Our starting design is a 123-residue nanobody that sits across the helices and strands of its target, a regulator of ribonuclease activity B domain-containing protein from Burkholderiales.

The target sequence: MTVQAQSPVPREQLEQMFANITKQTKWDMSRPMLWGYFFTNKSRPPLEAAAKELSAQGYKVVNIYLSDKDKPNAPDLWWLHVERVEAHSVESLHSRNTELAAFAKRSRLGAYDGMDVGPVAAVNK

The starting nanobody: QVQLQESGGGLVQAGGSLRLTCALSERTSSIKVMGWFRQPPGKEREFVASLRWRGTVTHYTDSVKGRFTISRDNAENTLYLQMNSLKTEDTAVYYCAAERDFPTSILGNYDYWGQGTQVTVSS

Predicted structure:
Amino acid sequence: MTVQAQSPVPREQLEQMFANITKQTKWDMSRPMLWGYFFTNKSRPPLEAAAKELSAQGYKVVNIYLSDKDKPNAPDLWWLHVERVEAHSVESLHSRNTELAAFAKRSRLGAYDGMDVGPVAAVNK
Amino acid sequence: QVQLQESGGGLVQAGGSLRLTCALSERTSSIKVMGWFRQPPGKEREFVASLRWRGTVTHYTDSVKGRFTISRDNAENTLYLQMNSLKTEDTAVYYCAAERDFPTSILGNYDYWGQGTQVTVSS
């Protein structure tokens, strides 16, 4: 069976996201922004390996961390947060989400958990 | 399913501080992003700050950066907005909001909204 990559975010939700940003902020989405990308796994070591691969592809590794739990007996969930300063359209972001979902599957991660965006001035941390 | 209730608003002098609280009525694993918005008098609602509910990443609109801090307390199931160095232009009704189901950006499709709390900053 062919492994199919699925973006965790439907294209229509990306369209709405860009529209919301335009209506509710003064951000200029045509310029480079700080884009964050998130992966999860039940354990840390596969995320460490993925972080090295993504770093070689030009992503900056921000953190690998254990998620807060809603209940004390919830299973562990680890996160990998990477970022890149770049511009996206709806089209290019949808393509990137598809690529990163496929990367997560090849790397045997629990999931690619989507993205977020902010202005570049917040990136120095 | 999820209900949001803001509190902590009030009247404050310019330069002062307030801490807004948003209580979530139920825990749910489907909440992805929480945020604060505000509606100044006679203006459209605008983004203030947001965080990924299960992470450490936060975002702020430029006009509040360095003055406002968004945070959460998992044990209290609560979202906060600490507002320092308040200015008269911060006067607005402040709303908390939640997005569930889709791990989009901090400005995704917020499905749930509180009723708002008034913040008035006097000169």

All structures and binding outcomes here are computed rather than measured. Residues are numbered sequentially along each chain, without an antibody numbering scheme.

The nanobody's CDR3 loop lies against target residues V9, M17, I21 and W27, and pairs its backbone with that of target M115. CDR2 covers target F38 and reaches three of the target's aspartates, D70, D113 and D116, while framework residues F37 and F47 meet target Q24. Each step makes one or two swaps in the parent sequence, meaning the best nanobody so far.

We begin with T56A+F102R. T56 in CDR2 grazes target Y65, and F102 in CDR3 rests on target P10 and Q13. Per the model, binding moves sharply downward, and no reliable pose emerges. Trading an aromatic ring for a charge may spoil the packing against the proline, though either swap could be responsible.

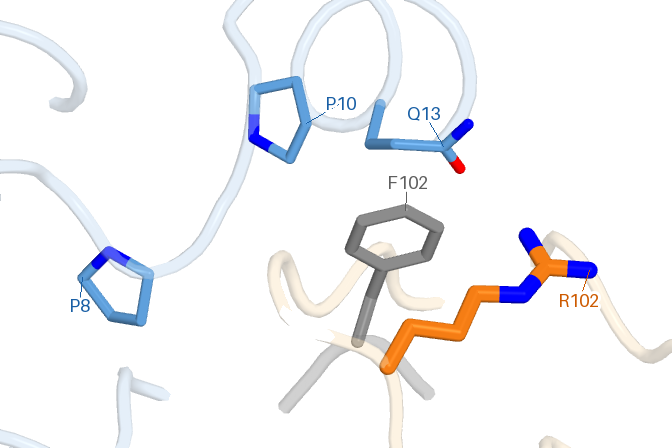
F102R laid onto the parent's pose, with the old side chain in gray, the new one in orange and target P8, P10 and Q13 in blue. These views use one predicted model apiece and draw its polar contacts as dashes; the text counts only contacts that most of the models share.

Next is S105Y+N109L. S105 shares a backbone hydrogen bond with target M115, while N109 hydrogen-bonds to target Q13 and N20 and leans on Q16. The prediction places this pair far below the parent sequence, with no dependable structure. Leucine cannot make asparagine's side-chain hydrogen bonds, and tyrosine may be too bulky so close to the target strand.

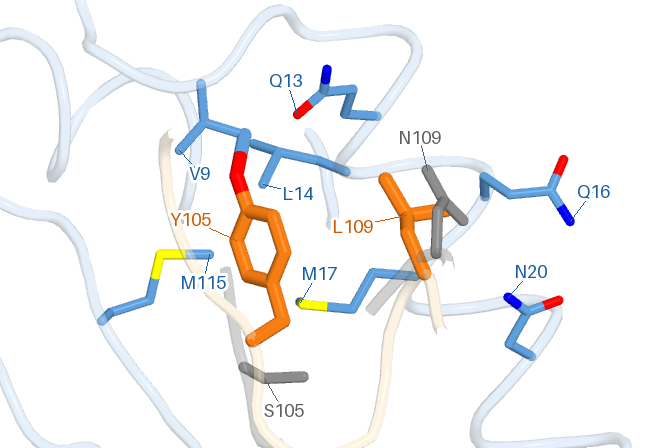
S105Y+N109L, with target residues including Q13, Q16, N20 and M115.

R52Y changes a single CDR2 residue. The arginine lies against target F38 and holds target D113 through a salt bridge and a hydrogen bond to its backbone. With tyrosine, predicted affinity falls steeply, and the binder cannot be placed with confidence. A rigid, neutral ring probably gives up the hold on D113 without fitting well enough to compensate.

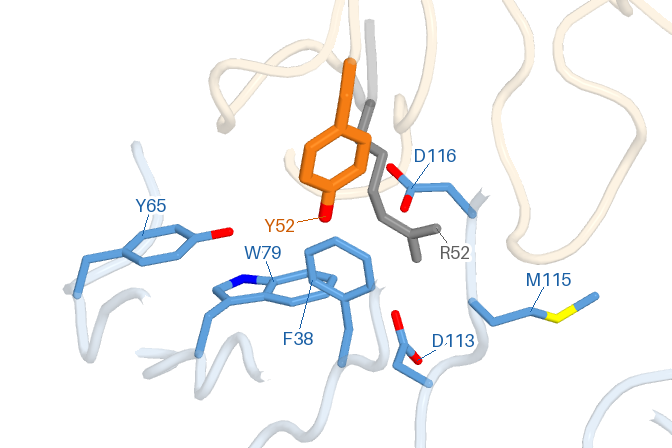
R52Y among target residues including F38, D113 and D116.

R52P+I106V replaces the same arginine and shortens I106, which touches target W27. Modelled binding drops far below that of the parent sequence. There is no trustworthy pose to inspect, but proline could distort the CDR2 backbone, and valine has less reach toward the tryptophan.

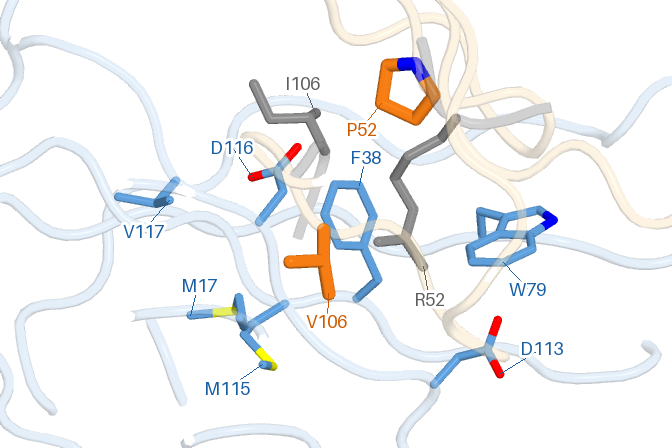
R52P+I106V, with target M17, F38, D113 and their neighbours.

In R54K+P103I, the outgoing R54 forms a salt bridge with target D70 and lies on W79. P103 nestles against target P8, V9, D113 and G114, with a backbone hydrogen bond to M115. The variant is predicted to rank below the parent sequence. K54 keeps both of arginine's contacts, but I103 retains only D113, and binder R52 loses its bond to that residue's backbone. This points toward position 103, without isolating it.

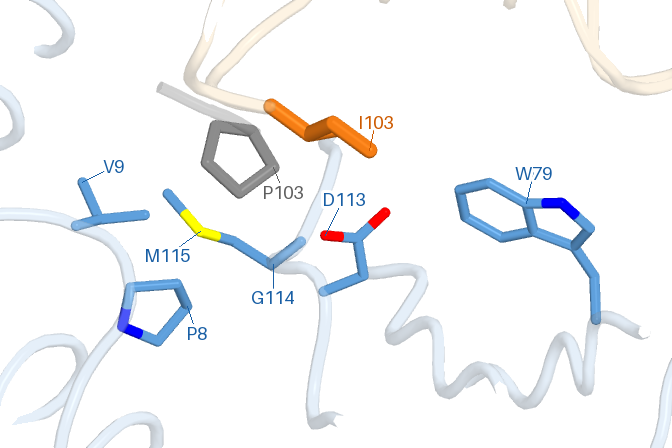
P103I beside target residues including P8, V9, D113 and M115.

R52Y+S105Q alters the arginine on target F38 and D113 together with the serine paired to target M115. Expected affinity falls a long way, and the pose is unresolved. R52Y already did this alone, so we learn little about glutamine.

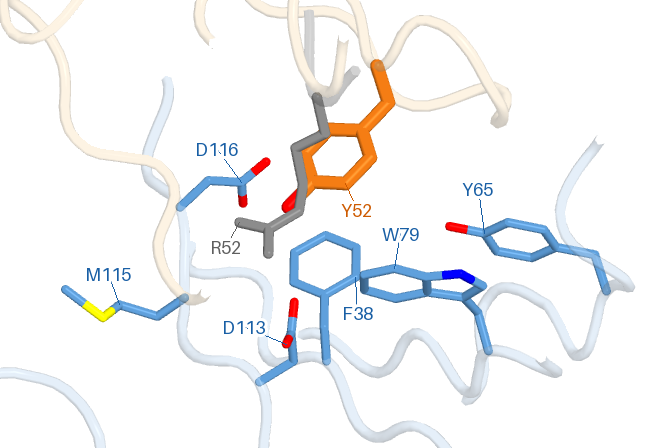
The R52Y swap of this pair, near target F38, W79 and D113.

R52W+R54W exchanges the arginines that pair with target D113 and D70 for tryptophans. In the model, binding moves far downward and no convincing placement appears. Two salt-bridging groups are gone at once, and the large rings may be hard to accommodate.

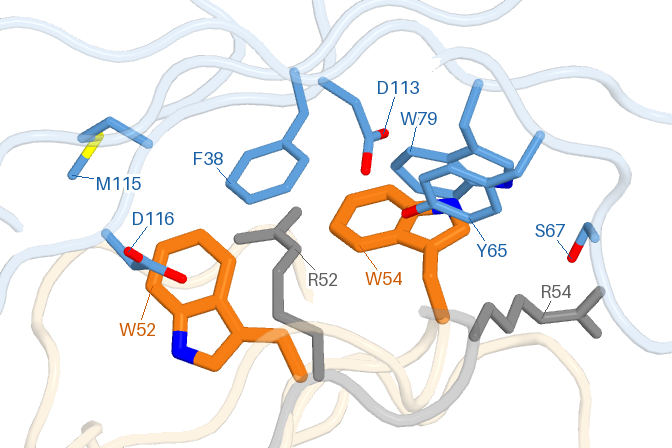
R52W+R54W laid onto the parent's pose, near target F38, Y65, W79 and D113.

S105R changes only the serine whose backbone bonds to target M115. The calculation puts it far behind the parent sequence, without a reliable pose. A backbone contact can still restrict the side chain: where two chains run this close, there is probably little room for arginine.

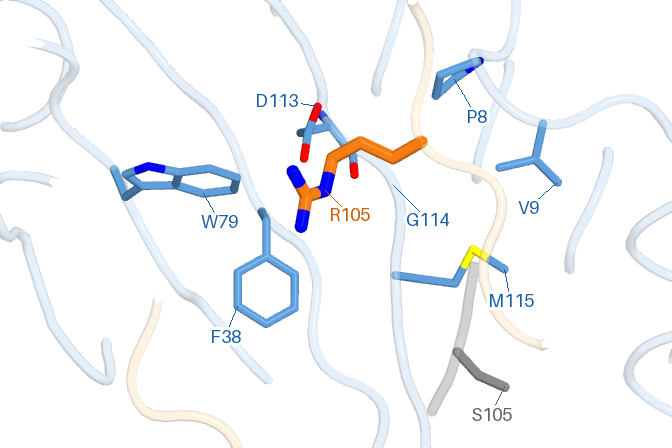
S105R laid onto the parent's pose, near target F38, D113, G114 and M115.

R52I+N109T puts branched side chains in place of the arginine on target D113 and the asparagine bonded to target Q13 and N20. Predicted affinity falls, and the new contacts are uncertain. Isoleucine offers the nearby aspartates no polar partner, and threonine may be too short to span asparagine's two bonds.

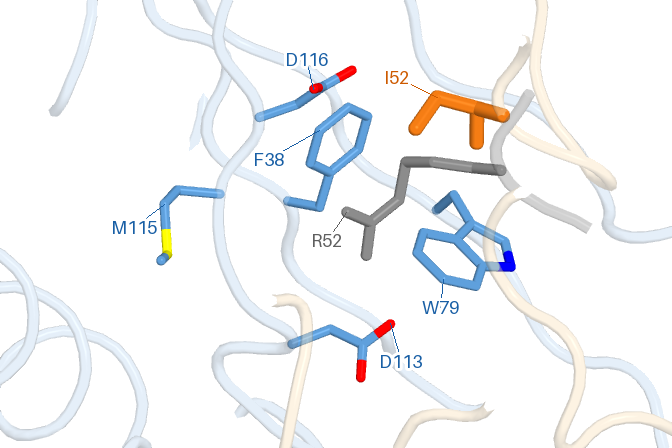
R52I with target F38, W79, D113, M115 and D116.

R52H+T56P makes two swaps in CDR2, where R52 engages target F38 and D113 and T56 only brushes Y65. Per the model, binding moves upward, and this becomes the parent sequence.

The pose shifts. H52 stays on target F38 and now hydrogen-bonds to D116, while P56 settles against Y65. Binder F47 gains contact with target W27, binder H59 reaches target G118, and binder R54 makes a backbone bond with target D68. Binder K32 loses its salt bridge to target D113, and CDR3 gives up some packing on target V9 and P10. A compact polar ring and a stiffer loop plausibly seat CDR2 better, but neither swap can take the credit alone.

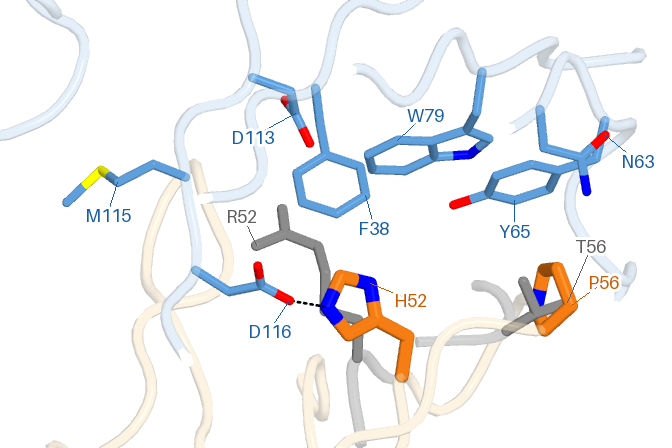
R52H+T56P, with target residues including F38, Y65 and D116.

On this new background comes K32L+F102I. K32 in CDR1 now has no lasting contact, and F102 touches target Q13. The prediction places the pair about level with the parent sequence, which is kept. Neither new side chain holds steadily to the target, suggesting that these positions contribute little in this pose.

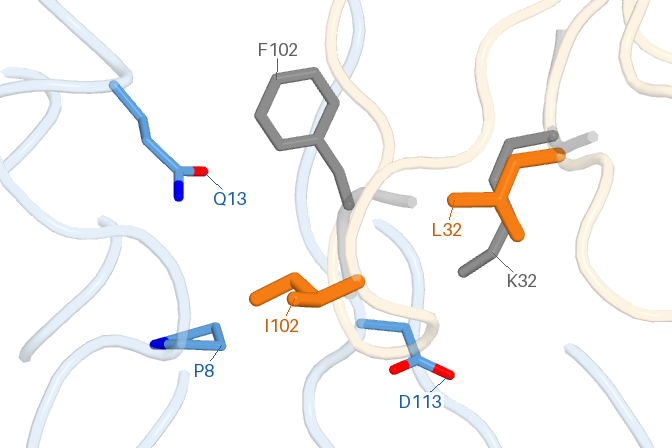
K32L+F102I with target P8, Q13 and D113.

H52Y+S105G enlarges the histidine on target F38 and D116 and removes the side chain of S105, now only lightly touching target D113, M115 and D116. Computed affinity falls. Y52 keeps both of histidine's partners, but binder H59 leaves target G118 and binder T104 leaves target P8 and D113. The bigger ring may nudge the binder aside, or glycine may loosen CDR3.

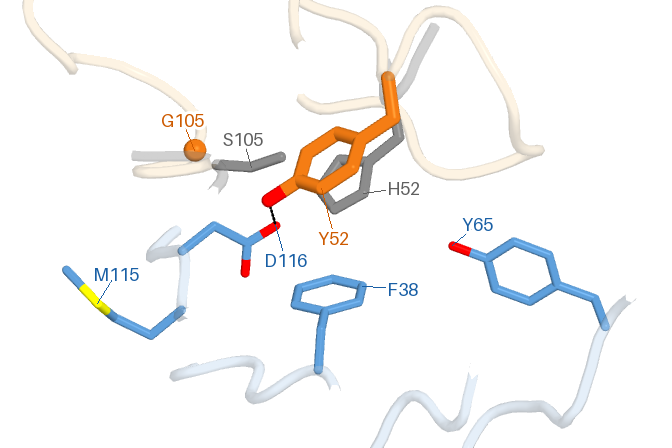
H52Y+S105G with target F38, Y65, M115 and D116.

R27S+P103L changes a CDR1 arginine with no stable contact and a proline that now just skims target D113. Modelled binding moves upward, and both swaps enter the parent sequence. L103 reaches target W79, while S27 only grazes D70. Binder F102 also gains packing on target V9 and P10, and binder T104 on target M115. Leucine looks the likelier contributor, though it was not tried alone. The earlier isoleucine at 103 had different branching, a different companion swap and a different parent.

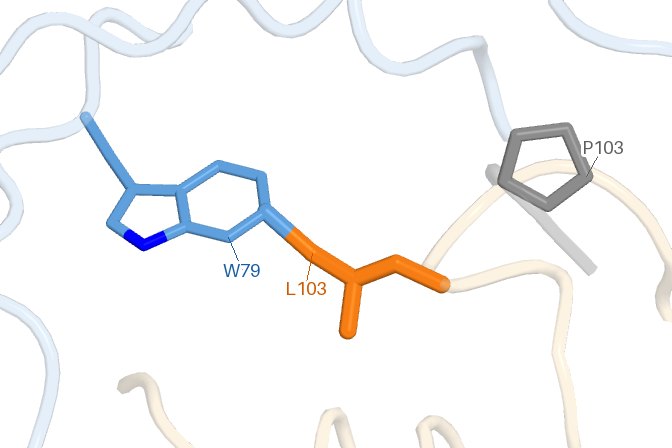
P103L beside target W79, with the old binder laid onto the new pose.

L107F enlarges a CDR3 leucine that rests on target I21 and W27. Predicted affinity rises, and the swap is carried forward. F107 keeps both contacts, adds target M17, N20 and T25, and hydrogen-bonds to N20 through its backbone. The ring seems to fill this largely hydrophobic patch more completely. That apparently outweighs the loss of the bonds from binder G108 and N109 to target N20 and Q13, and of binder L103's contact with target W79.

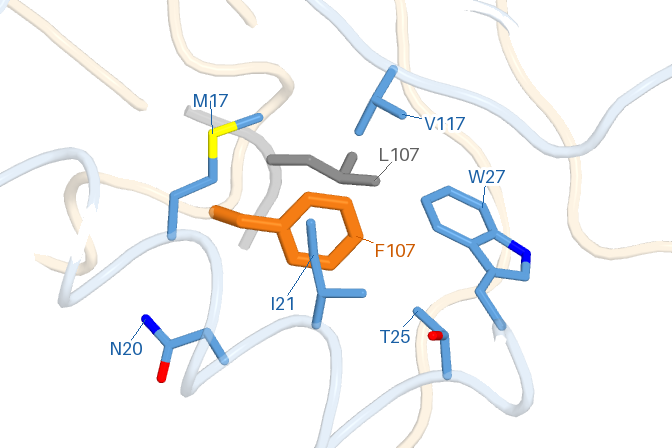
L107F among target M17, N20, I21, T25, W27 and V117.

L103S+F107V shrinks that phenylalanine along with L103, which now lies against target F38, D113 and G114 and pairs its backbone with M115. The model ranks the result far below the parent sequence. S103 hydrogen-bonds to target Q13 instead, and V107 keeps only I21. Binder F102 and T104 lose packing too, so the two larger side chains probably help seat the whole loop.

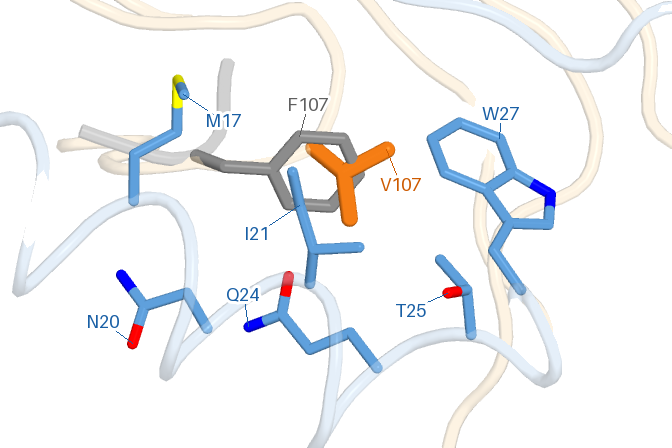
F107V, with target residues including M17, I21 and W27.

R54K+H59I returns to CDR2. R54 has a backbone bond to target D68 and a salt bridge to D70, while H59 hydrogen-bonds to target D116. Expected affinity stays about where it was, and the parent sequence is unchanged. Lysine preserves both of those links. I59 loses the hydrogen bond but lies against target W27 and D116, perhaps an even trade.

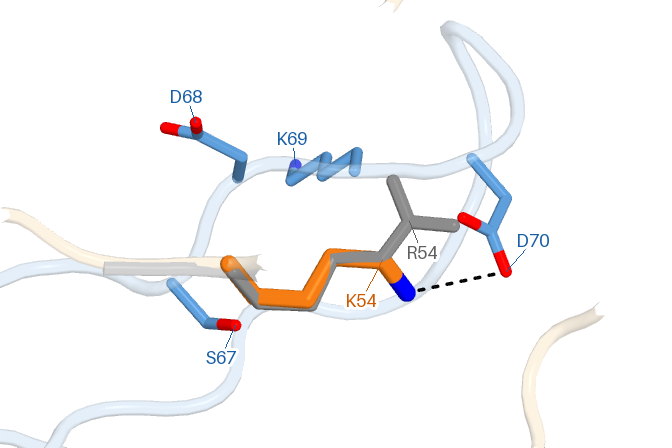
R54K beside target S67, D68, K69 and D70.

R54N, on its own, removes the positive charge facing target D68 and D70. Per the model, binding moves neither clearly up nor down, so arginine stays. N54 keeps the backbone pairing with D68 and makes hydrogen bonds to D70 and the D68 backbone. Neutral hydrogen bonds can apparently stand in for this salt bridge.

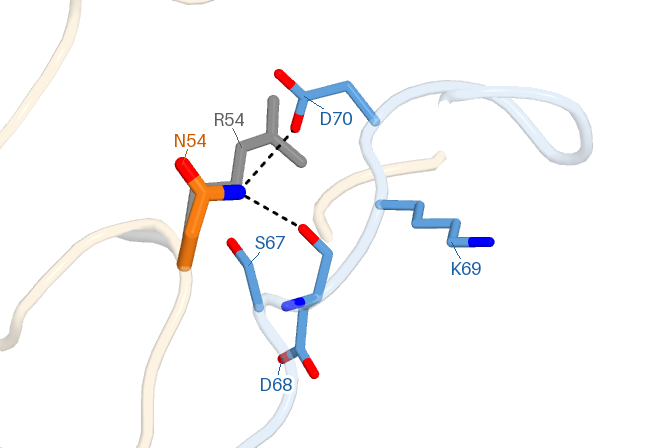
R54N beside the target loop from S67 to D70.

R54H+G108D changes that arginine again, along with a glycine in faint contact with target Q13, Q16 and M17. The prediction places it below the parent sequence. H54 still bonds to target D68 and D70, and D108 gains hydrogen bonds to target N20 and Q24. However, binder L103 loses target G114 and its backbone bond to M115, and binder T104 leaves target V9. Replacing the flexible glycine may pull CDR3 out of position, although histidine could share the blame.

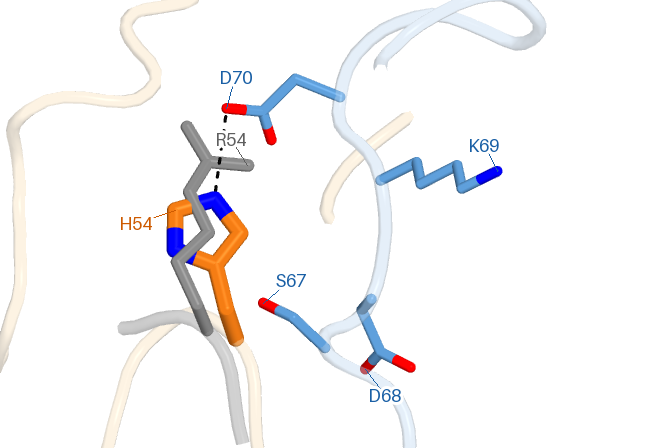
R54H with target S67, D68, K69 and D70.

The best design overall carries R27S+R52H+T56P+P103L+L107F. It is predicted to bind far better than the start, with a confidently modelled interface.

Its sequence: QVQLQESGGGLVQAGGSLRLTCALSESTSSIKVMGWFRQPPGKEREFVASLHWRGPVTHYTDSVKGRFTISRDNAENTLYLQMNSLKTEDTAVYYCAAERDFLTSIFGNYDYWGQGTQVTVSS

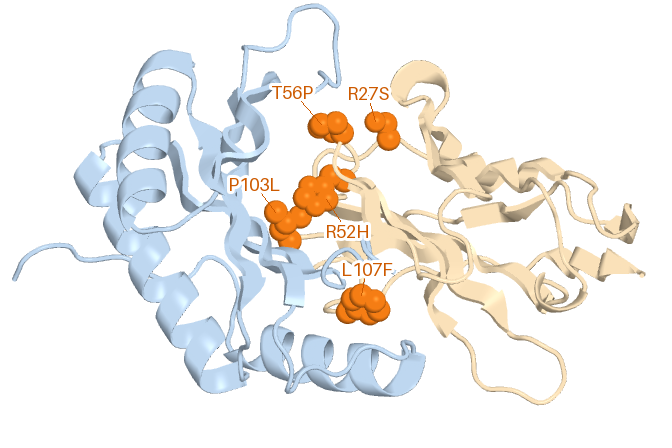
The final complex, with the target in pale blue, the binder in pale orange and the side chains that differ from the start as orange spheres.

Against this target, the predictions favor substantial hydrophobic side chains in CDR3. The clearest case is phenylalanine at 107, spread over target M17, I21 and W27. Leucine at 103 suits the surface by target F38 and G114, with its backbone paired to M115, and binder T104 and F102 extend the packing. Binder F37, F47 and Y110 gather around target Q24, though none was varied.

In CDR2, the predictions favor histidine at 52 together with proline at 56, facing target F38, D116 and Y65. Position 54 accepts arginine, lysine or asparagine, each able to bond to the acidic loop at target D68 and D70, and position 59 appears able to trade a hydrogen bond for packing.

The predictions argue against tyrosine or tryptophan at 52, bulky residues at 105, and shrinking 103 and 107 together. With less certainty, since those swaps came in pairs, they also favor leaving binder G108 and N109 alone. New hydrogen bonds at one position seem to be worth little if CDR3 loses its seat on the target strand.